Client: A tyrosine on a helix of the target sits amid the nanobody's contacts. What surrounds it in this zf-TFIIB domain-containing protein from Thermoproteus?

The target is MRPSPLWFETTYRCPSCGAPLVYIEKGGAAVLKCQACGGSVWTELREAGRFVVGGRLEWRRFMEFLYAAYAYRLAMKA

The starting nanobody is QVQLQESGGGLEQAGDSLRLSCAASGLTSGRYYDGWFRQAPGKEREFVAYIRSGGDITYYTNSVKGRFTISRDNAKNTVYLQMNSLKPEDTAVYYCARVVLDIGGGSISGSVYWGQGTQVTVSS

Modelled complex:
């Protein structure tokens, strides 16, 4: 079963600037990006398979995974 | 407020194993991730592995997959990095870190807390 969204605004806030993060699917990548400050993180879209339960992607857990990566990446740059 | 303290670093030979520990003091309720990062001389700090607080989700950088294992002991509030088949390229200061997710008013933000680091040196 194939997910539909190419992008959407998440409920996660950028740790640097407080703006909402956007989720984007592009070229086999899943990207979490802040459009205000330009920070981003990405992983291969097939990594989302680790969060599939009962044939459905648990979006909250996948977003938490990406957000943790985003937050760590920003903290390492500081 | 959480404080993190790494231990277990040392001098090893290539091919050896070493286990790092990260003891967390202070209570963290809700959702968080613990991670290991490393910084080699002359390089930027890089991601190694992280684990969700429930222990059910792990993620590793490619260069350590199959050699390193992250785990946690919730009773001791401690996260571990088991490092097998050590290589000289693994030489670095290893840091643990915790991202604490803060859920408020329909949005989620996070705070990152770092440990002090422990030196791992691998000679050939």
């Amino acid at each position: 079963m194939r997910p539909s969204p190419l992008w959407f605004e998440t409920t996660y806030r950028c740790p640097s600037c407080g703006a909402p993060l956007v989720y984007i699917e592009k070229g086999g990548a899943a990207v979490l990006k802040c459009q205000a400050c330009g920070g981003s993180v990405w992983t291969e879209l097939r990594e989302a398979g680790r969060f599939v339960v009962g044939g459905r992607l648990e979006w909250r857990r996948f977003m938490e995974f990406l957000y943790a990566a985003y937050a760590y990446r920003l903290a390492m740059k500081a | 407020q959480v404080q993190l303290q790494e231990s277990g670093g040392g001098l090893e030979q290539a091919g050896d194993s070493l286990r790092l520990s990260c003891a967390a003091s202070g209570l963290t309720s809700g959702r968080y991730y613990d991670g290991w990062f490393r910084q080699a001389p002359g390089k930027e700090r890089e991601f190694v592995a992280y684990i969700r607080s429930g222990g059910d989700i792990t993620y590793y950088t490619n260069s350590v997959k199959g050699r390193f294992t992250i785990s946690r002991d919730n009773a001791k509030n401690t996260v571990y990095l088991q490092m097998n088949s050590l290589k000289p390229e693994d030489t670095a200061v290893y840091y643990c870190a915790r991202v604490v997710l803060d859920i408020g008013g329909g949005s989620i933000s996070g705070s990152v807390y770092w440990g002090q680091g422990t030196q791992v040196t691998v000679s050939s």

Consultant: That is Y72, numbering each chain sequentially, nanobody included. The target's F65, Y67, A68, A71, A75 and M76 extend a largely nonpolar helical surface, bordered by charged R50, R61 and E64. Its T11, Y12 and R13 lie in a loop. All structures and binding effects here are predictions and may be mistaken.

Client: With the start as our template, what does D56E+S107G do?

Consultant: By the model, it is about as likely to bind. In CDR2, the longer E56 keeps the salt bridge to target R61. In CDR3, G107 gives up serine's packing against target R13, but neighbouring G106 gains a backbone hydrogen bond there, perhaps compensating. The template stays.

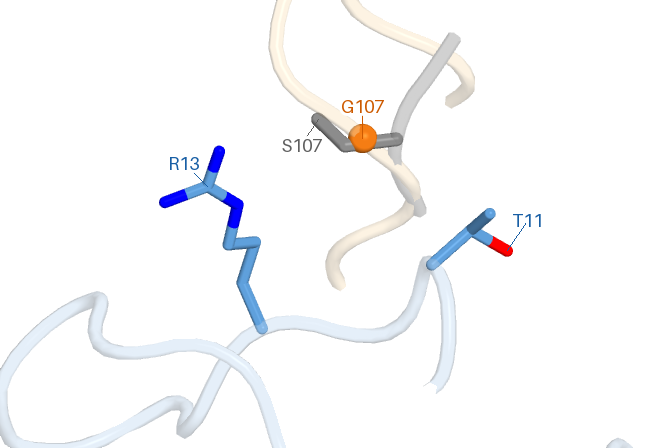
S107G near target T11 and R13, with the old side chain gray, the new orange and target residues blue. Only one of the repeated predictions is pictured each time, with dashes for its possible hydrogen bonds; the text counts only contacts that most of the models share.

Client: And I108Y+V112E?

Consultant: That is much less likely to bind, and the model cannot place it reliably. In CDR3, I108 pairs its backbone with target T11 and R13, while V112 covers target A71, Y72 and A75. Putting a charge on that nonpolar patch is plausibly costly, though the edits aren't separated.

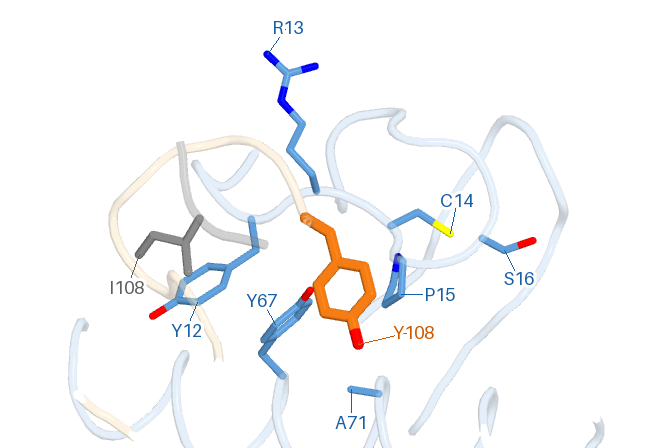
I108Y overlaid on the template's pose, near target Y12, R13 and Y67.

Client: What about Y50G+Y59W+G110E?

Consultant: Predicted binding becomes far less likely, with no dependable pose. Glycine removes the CDR2 ring lying on target F65, A68, A69 and Y72. Tryptophan adds bulk by target E47 and F65, and glutamate may crowd CDR3's backbone hydrogen bond to target Y67. Any could be responsible.

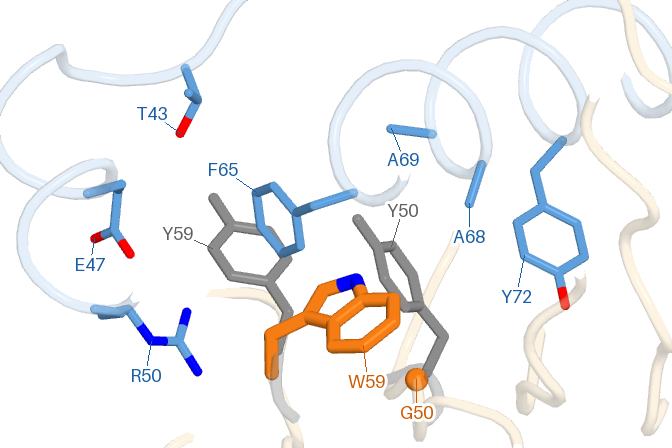
Y50G+Y59W overlaid on the template's pose, near target E47, F65 and Y72.

Client: How does S109R+G110S fare?

Consultant: It is less likely to bind, by the model, and its placement is uncertain. S109 only grazes target R13 and Y67. Arginine might repel that R13, or serine might disturb the backbone shape that lets G110 reach target Y67.

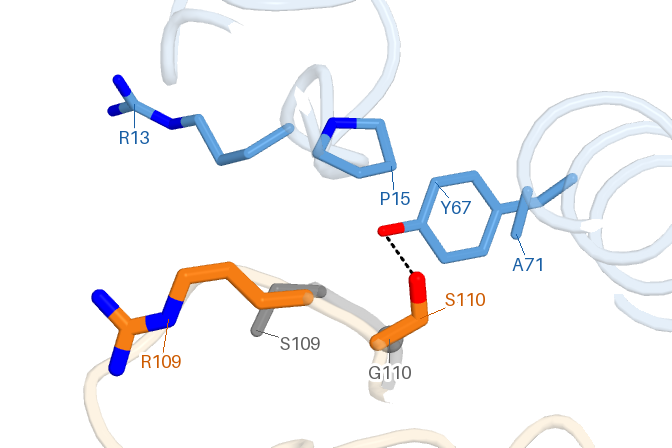
S109R+G110S beside target R13 and Y67.

Client: And R52N+I108M?

Consultant: The model makes this more likely to bind, so it becomes the template. CDR2's R52 forms a salt bridge with target E64 but sits close to positive R61; neutral asparagine drops both interactions. M108 loses the backbone pairing with the target loop. Relief of repulsion may outweigh those losses, but neither edit is isolated.

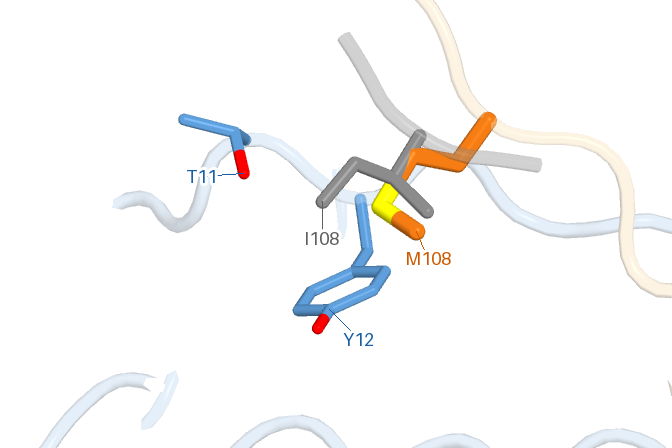
I108M beside target T11 and Y12.

Client: What comes of T58V+Y59R+G110D?

Consultant: A design far less likely to bind, which the model cannot dock convincingly. T58's hydrogen bond to target R50 uses backbone, so valine could keep it. Likelier problems are arginine approaching that positive R50 and aspartate replacing the glycine against target Y67.

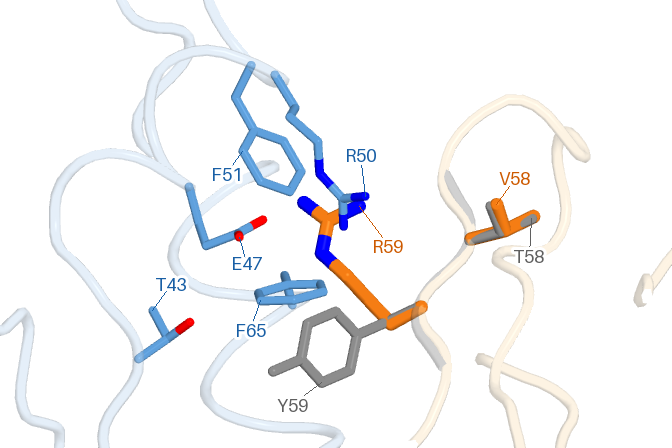
T58V+Y59R overlaid on the template's pose, near target R50, F51 and F65.

Client: What about Y33S+S109G?

Consultant: This is more likely to bind, by the model, and is carried forward. CDR1's Y33 rests on target F65 and A68, with a backbone hydrogen bond to Y72; serine hardly reaches that helix. G109, like S109, just brushes target Y67. Binder Y59 gains target R50 and V99 regains target A71, but other contacts disappear. Smaller residues may let the nanobody settle differently, though the contacts don't clearly explain the gain.

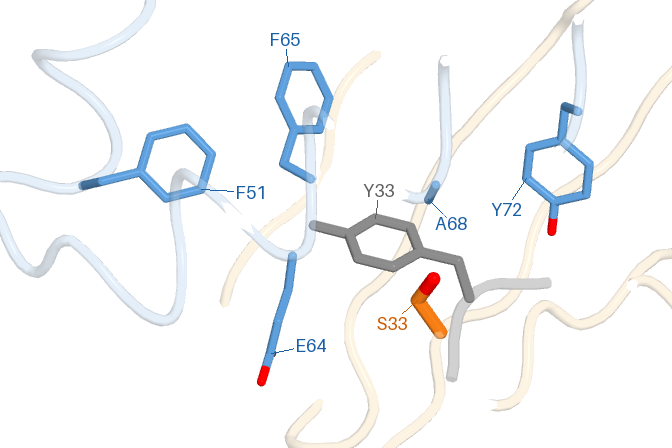
Y33S facing target F65, A68 and Y72.

Client: And G35R+G110V?

Consultant: Binding is predicted to be much less likely, and no pose is trustworthy. CDR1's G35 lies just by target Y72, and G110 bonds to target Y67. Neither spot may have room for such a side chain.

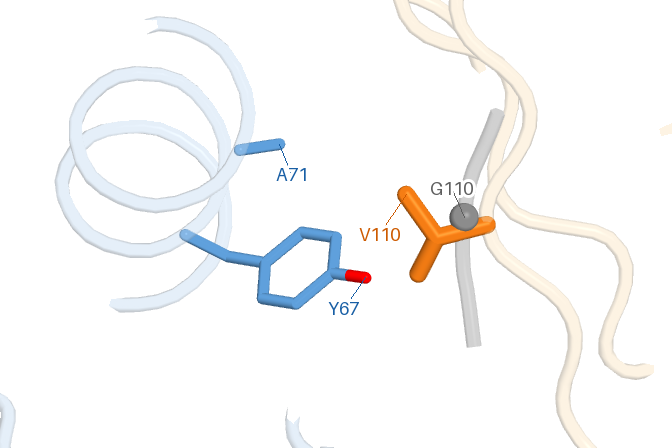
G110V overlaid on the template's pose, near target Y67 and A71.

Client: How about S33Y+V99I?

Consultant: By the model, it is far less likely to bind. The restored tyrosine touches target E64, F65 and A68, while CDR3's I99 keeps valine's partners, target A68, A71 and Y72. Binder R45 loses target M76, and Y59 loses target E47 and R50. Extra bulk in the centre may loosen the edges.

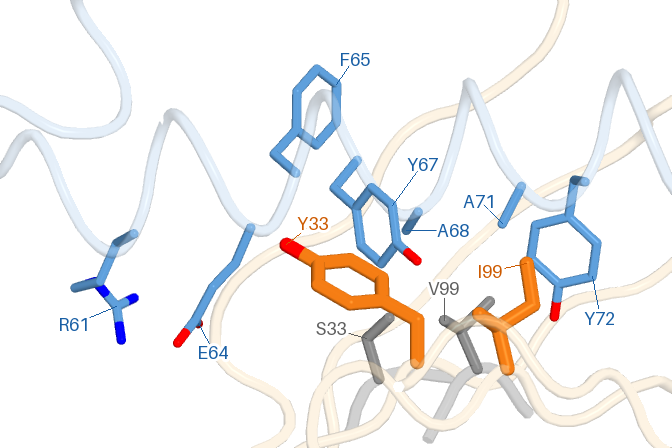
S33Y+V99I against target E64, F65, A68 and Y72.

Client: What does V99Y+V112Y give?

Consultant: One much less likely to bind, left without a reliable placement by the model. Both valines fit against target A71 and Y72. Two aromatic rings probably overfill that space.

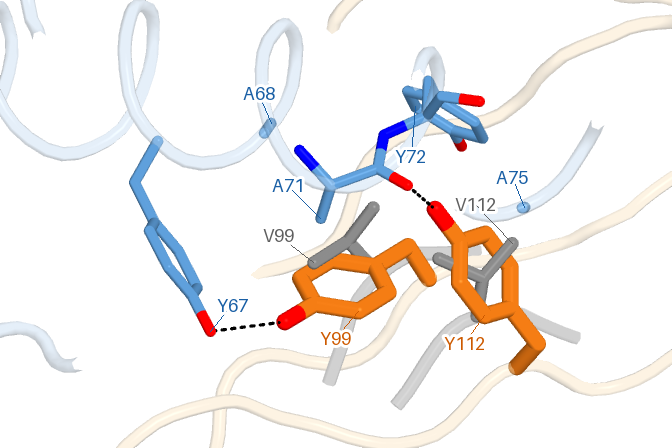
V99Y+V112Y near target A68, A71, Y72 and A75.

Client: And L101M+M108Y?

Consultant: The predicted chance of binding is essentially unchanged, so the template stands. In CDR3, methionine keeps leucine's contacts with target Y12, E64 and Y67. Y108 moves from target Y12 to C17 and G18. Its tolerance here points toward V112E as the trouble in I108Y+V112E, although the template differs.

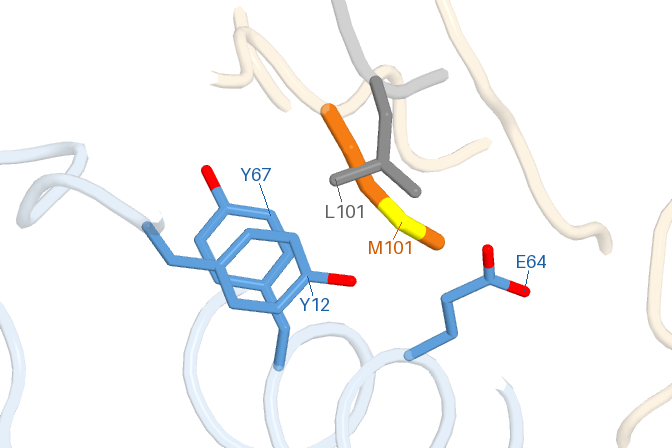
L101M among target Y12, E64 and Y67.

Client: What about Y59R+M108G+V112A?

Consultant: The model finds it less likely to bind. R59 gives up target E47 and F65 and puts its charge beside target R50. G108 leaves target Y12, and A112 no longer reaches target A75. New hydrogen bonds from binder S53 and S111 apparently don't compensate.

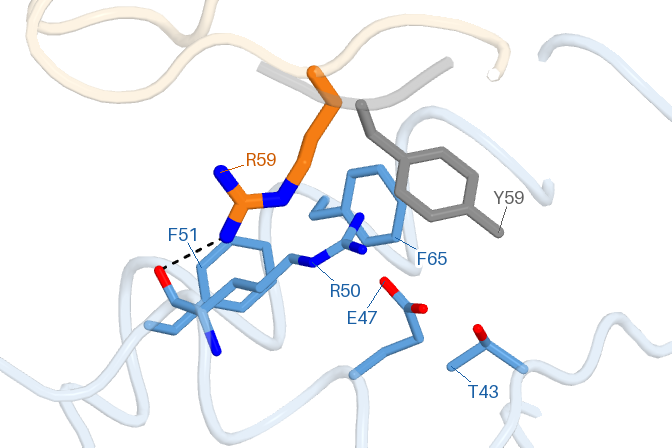
Y59R near target E47, R50 and F65.

Client: And Y50H+L101P?

Consultant: Far less likely to bind, by the model. H50 trades target F65 for packing and a hydrogen bond with Y72. P101 keeps target Y12 and Y67 but loses E64, and binder A97 loses its backbone bond to target Y72. Uncovering F65 or stiffening CDR3 could explain the drop.

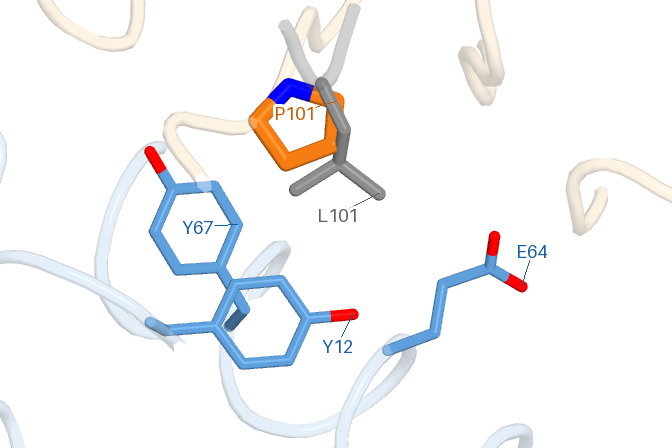
L101P near target Y12, E64 and Y67.

Client: How does Y50F+Y59K do?

Consultant: It comes out less likely to bind in the predictions. F50 still meets target F65. So does K59, but it loses target E47 and R50, while binder L101 loses target Y67. A positive charge near R50 is again suspect, though the missing hydroxyl at binder position 50 may matter too.

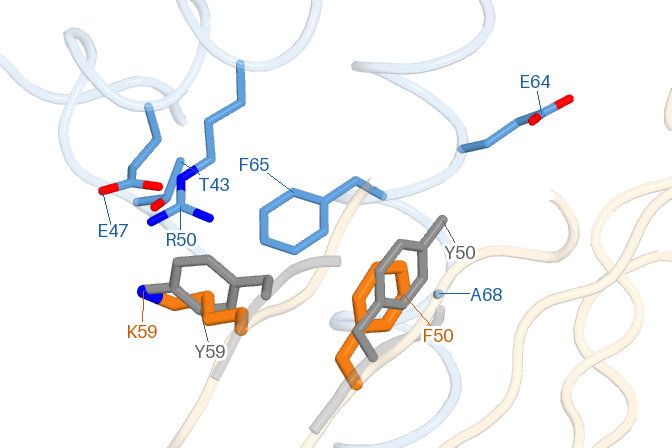
Y50F+Y59K near target E47, R50 and F65.

Client: And D34L+S107Y?

Consultant: Here the model makes binding much less likely. In CDR1, leucine only skims target Y72, as aspartate does. S107 has no steady contact, whereas tyrosine leans on target T11 and R13. But the pose shifts, and binder R31 and Y59 lose contacts with target R60 and E47, respectively. Either edit could be displacing the nanobody.

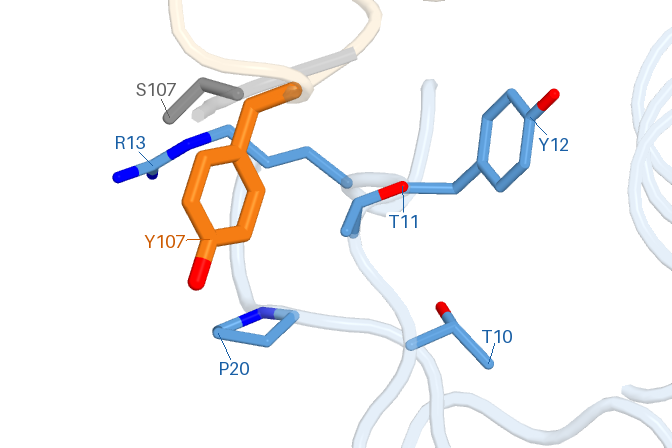
S107Y beside target T11 and R13.

Client: What about D56S+Y59I+M108I?

Consultant: It is more likely to bind, by the model, and becomes the template. S56 gives up the salt bridge to target R61. I59 keeps target R50 and F65 and exchanges E47 for F51, a natural partner for a branched hydrocarbon. I108 restores backbone pairing with target T11 and R13. The credit can't be divided among them.

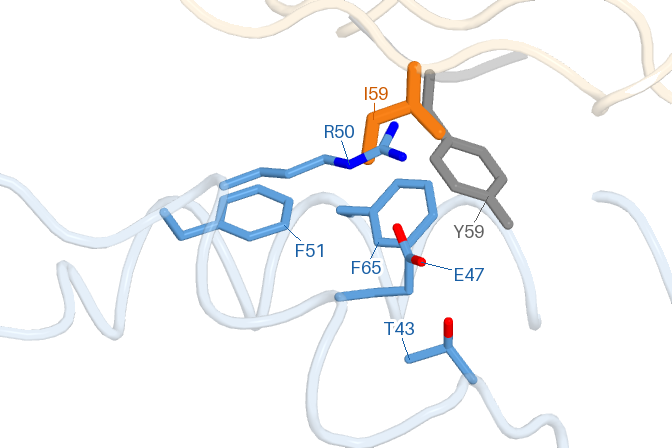
Y59I against target R50, F51 and F65.

Client: Which design is best overall?

Consultant: That last one, carrying Y33S+R52N+D56S+Y59I+S109G, with I108 back as it began. By the model, it is far more likely to bind than the start, and its interface is confidently predicted.

Its sequence is QVQLQESGGGLEQAGDSLRLSCAASGLTSGRYSDGWFRQAPGKEREFVAYINSGGSITIYTNSVKGRFTISRDNAKNTVYLQMNSLKPEDTAVYYCARVVLDIGGGSIGGSVYWGQGTQVTVSS

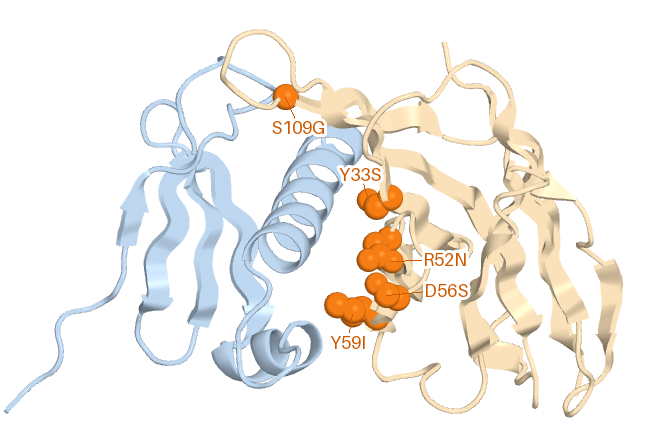
The final complex, with the target pale blue, the binder pale orange and side chains that differ from the start as orange spheres.

Client: So what does this target want from a binder?

Consultant: The predictions favor nonpolar cover around target Y72: compact valines at binder positions 99 and 112, with A97 and framework F37 and W114 alongside. Target F51 and F65 suit isoleucine at binder position 59, with binder Y50 also on F65. Leucine or methionine at 101 meets target Y67, as does G110's backbone. I108 pairs with the target loop, and binder R31 and D102 form salt bridges with target E64 and R13. Small residues at 33 and 109 and neutral ones at 52 and 56 accompany the gains.

The predictions disfavor positive charge at binder position 59, extra bulk at 35, 99 or 112, charge at 112, proline at 101, and replacing Y50 or G110. Every design combines edits, so these are inferred patterns rather than isolated effects.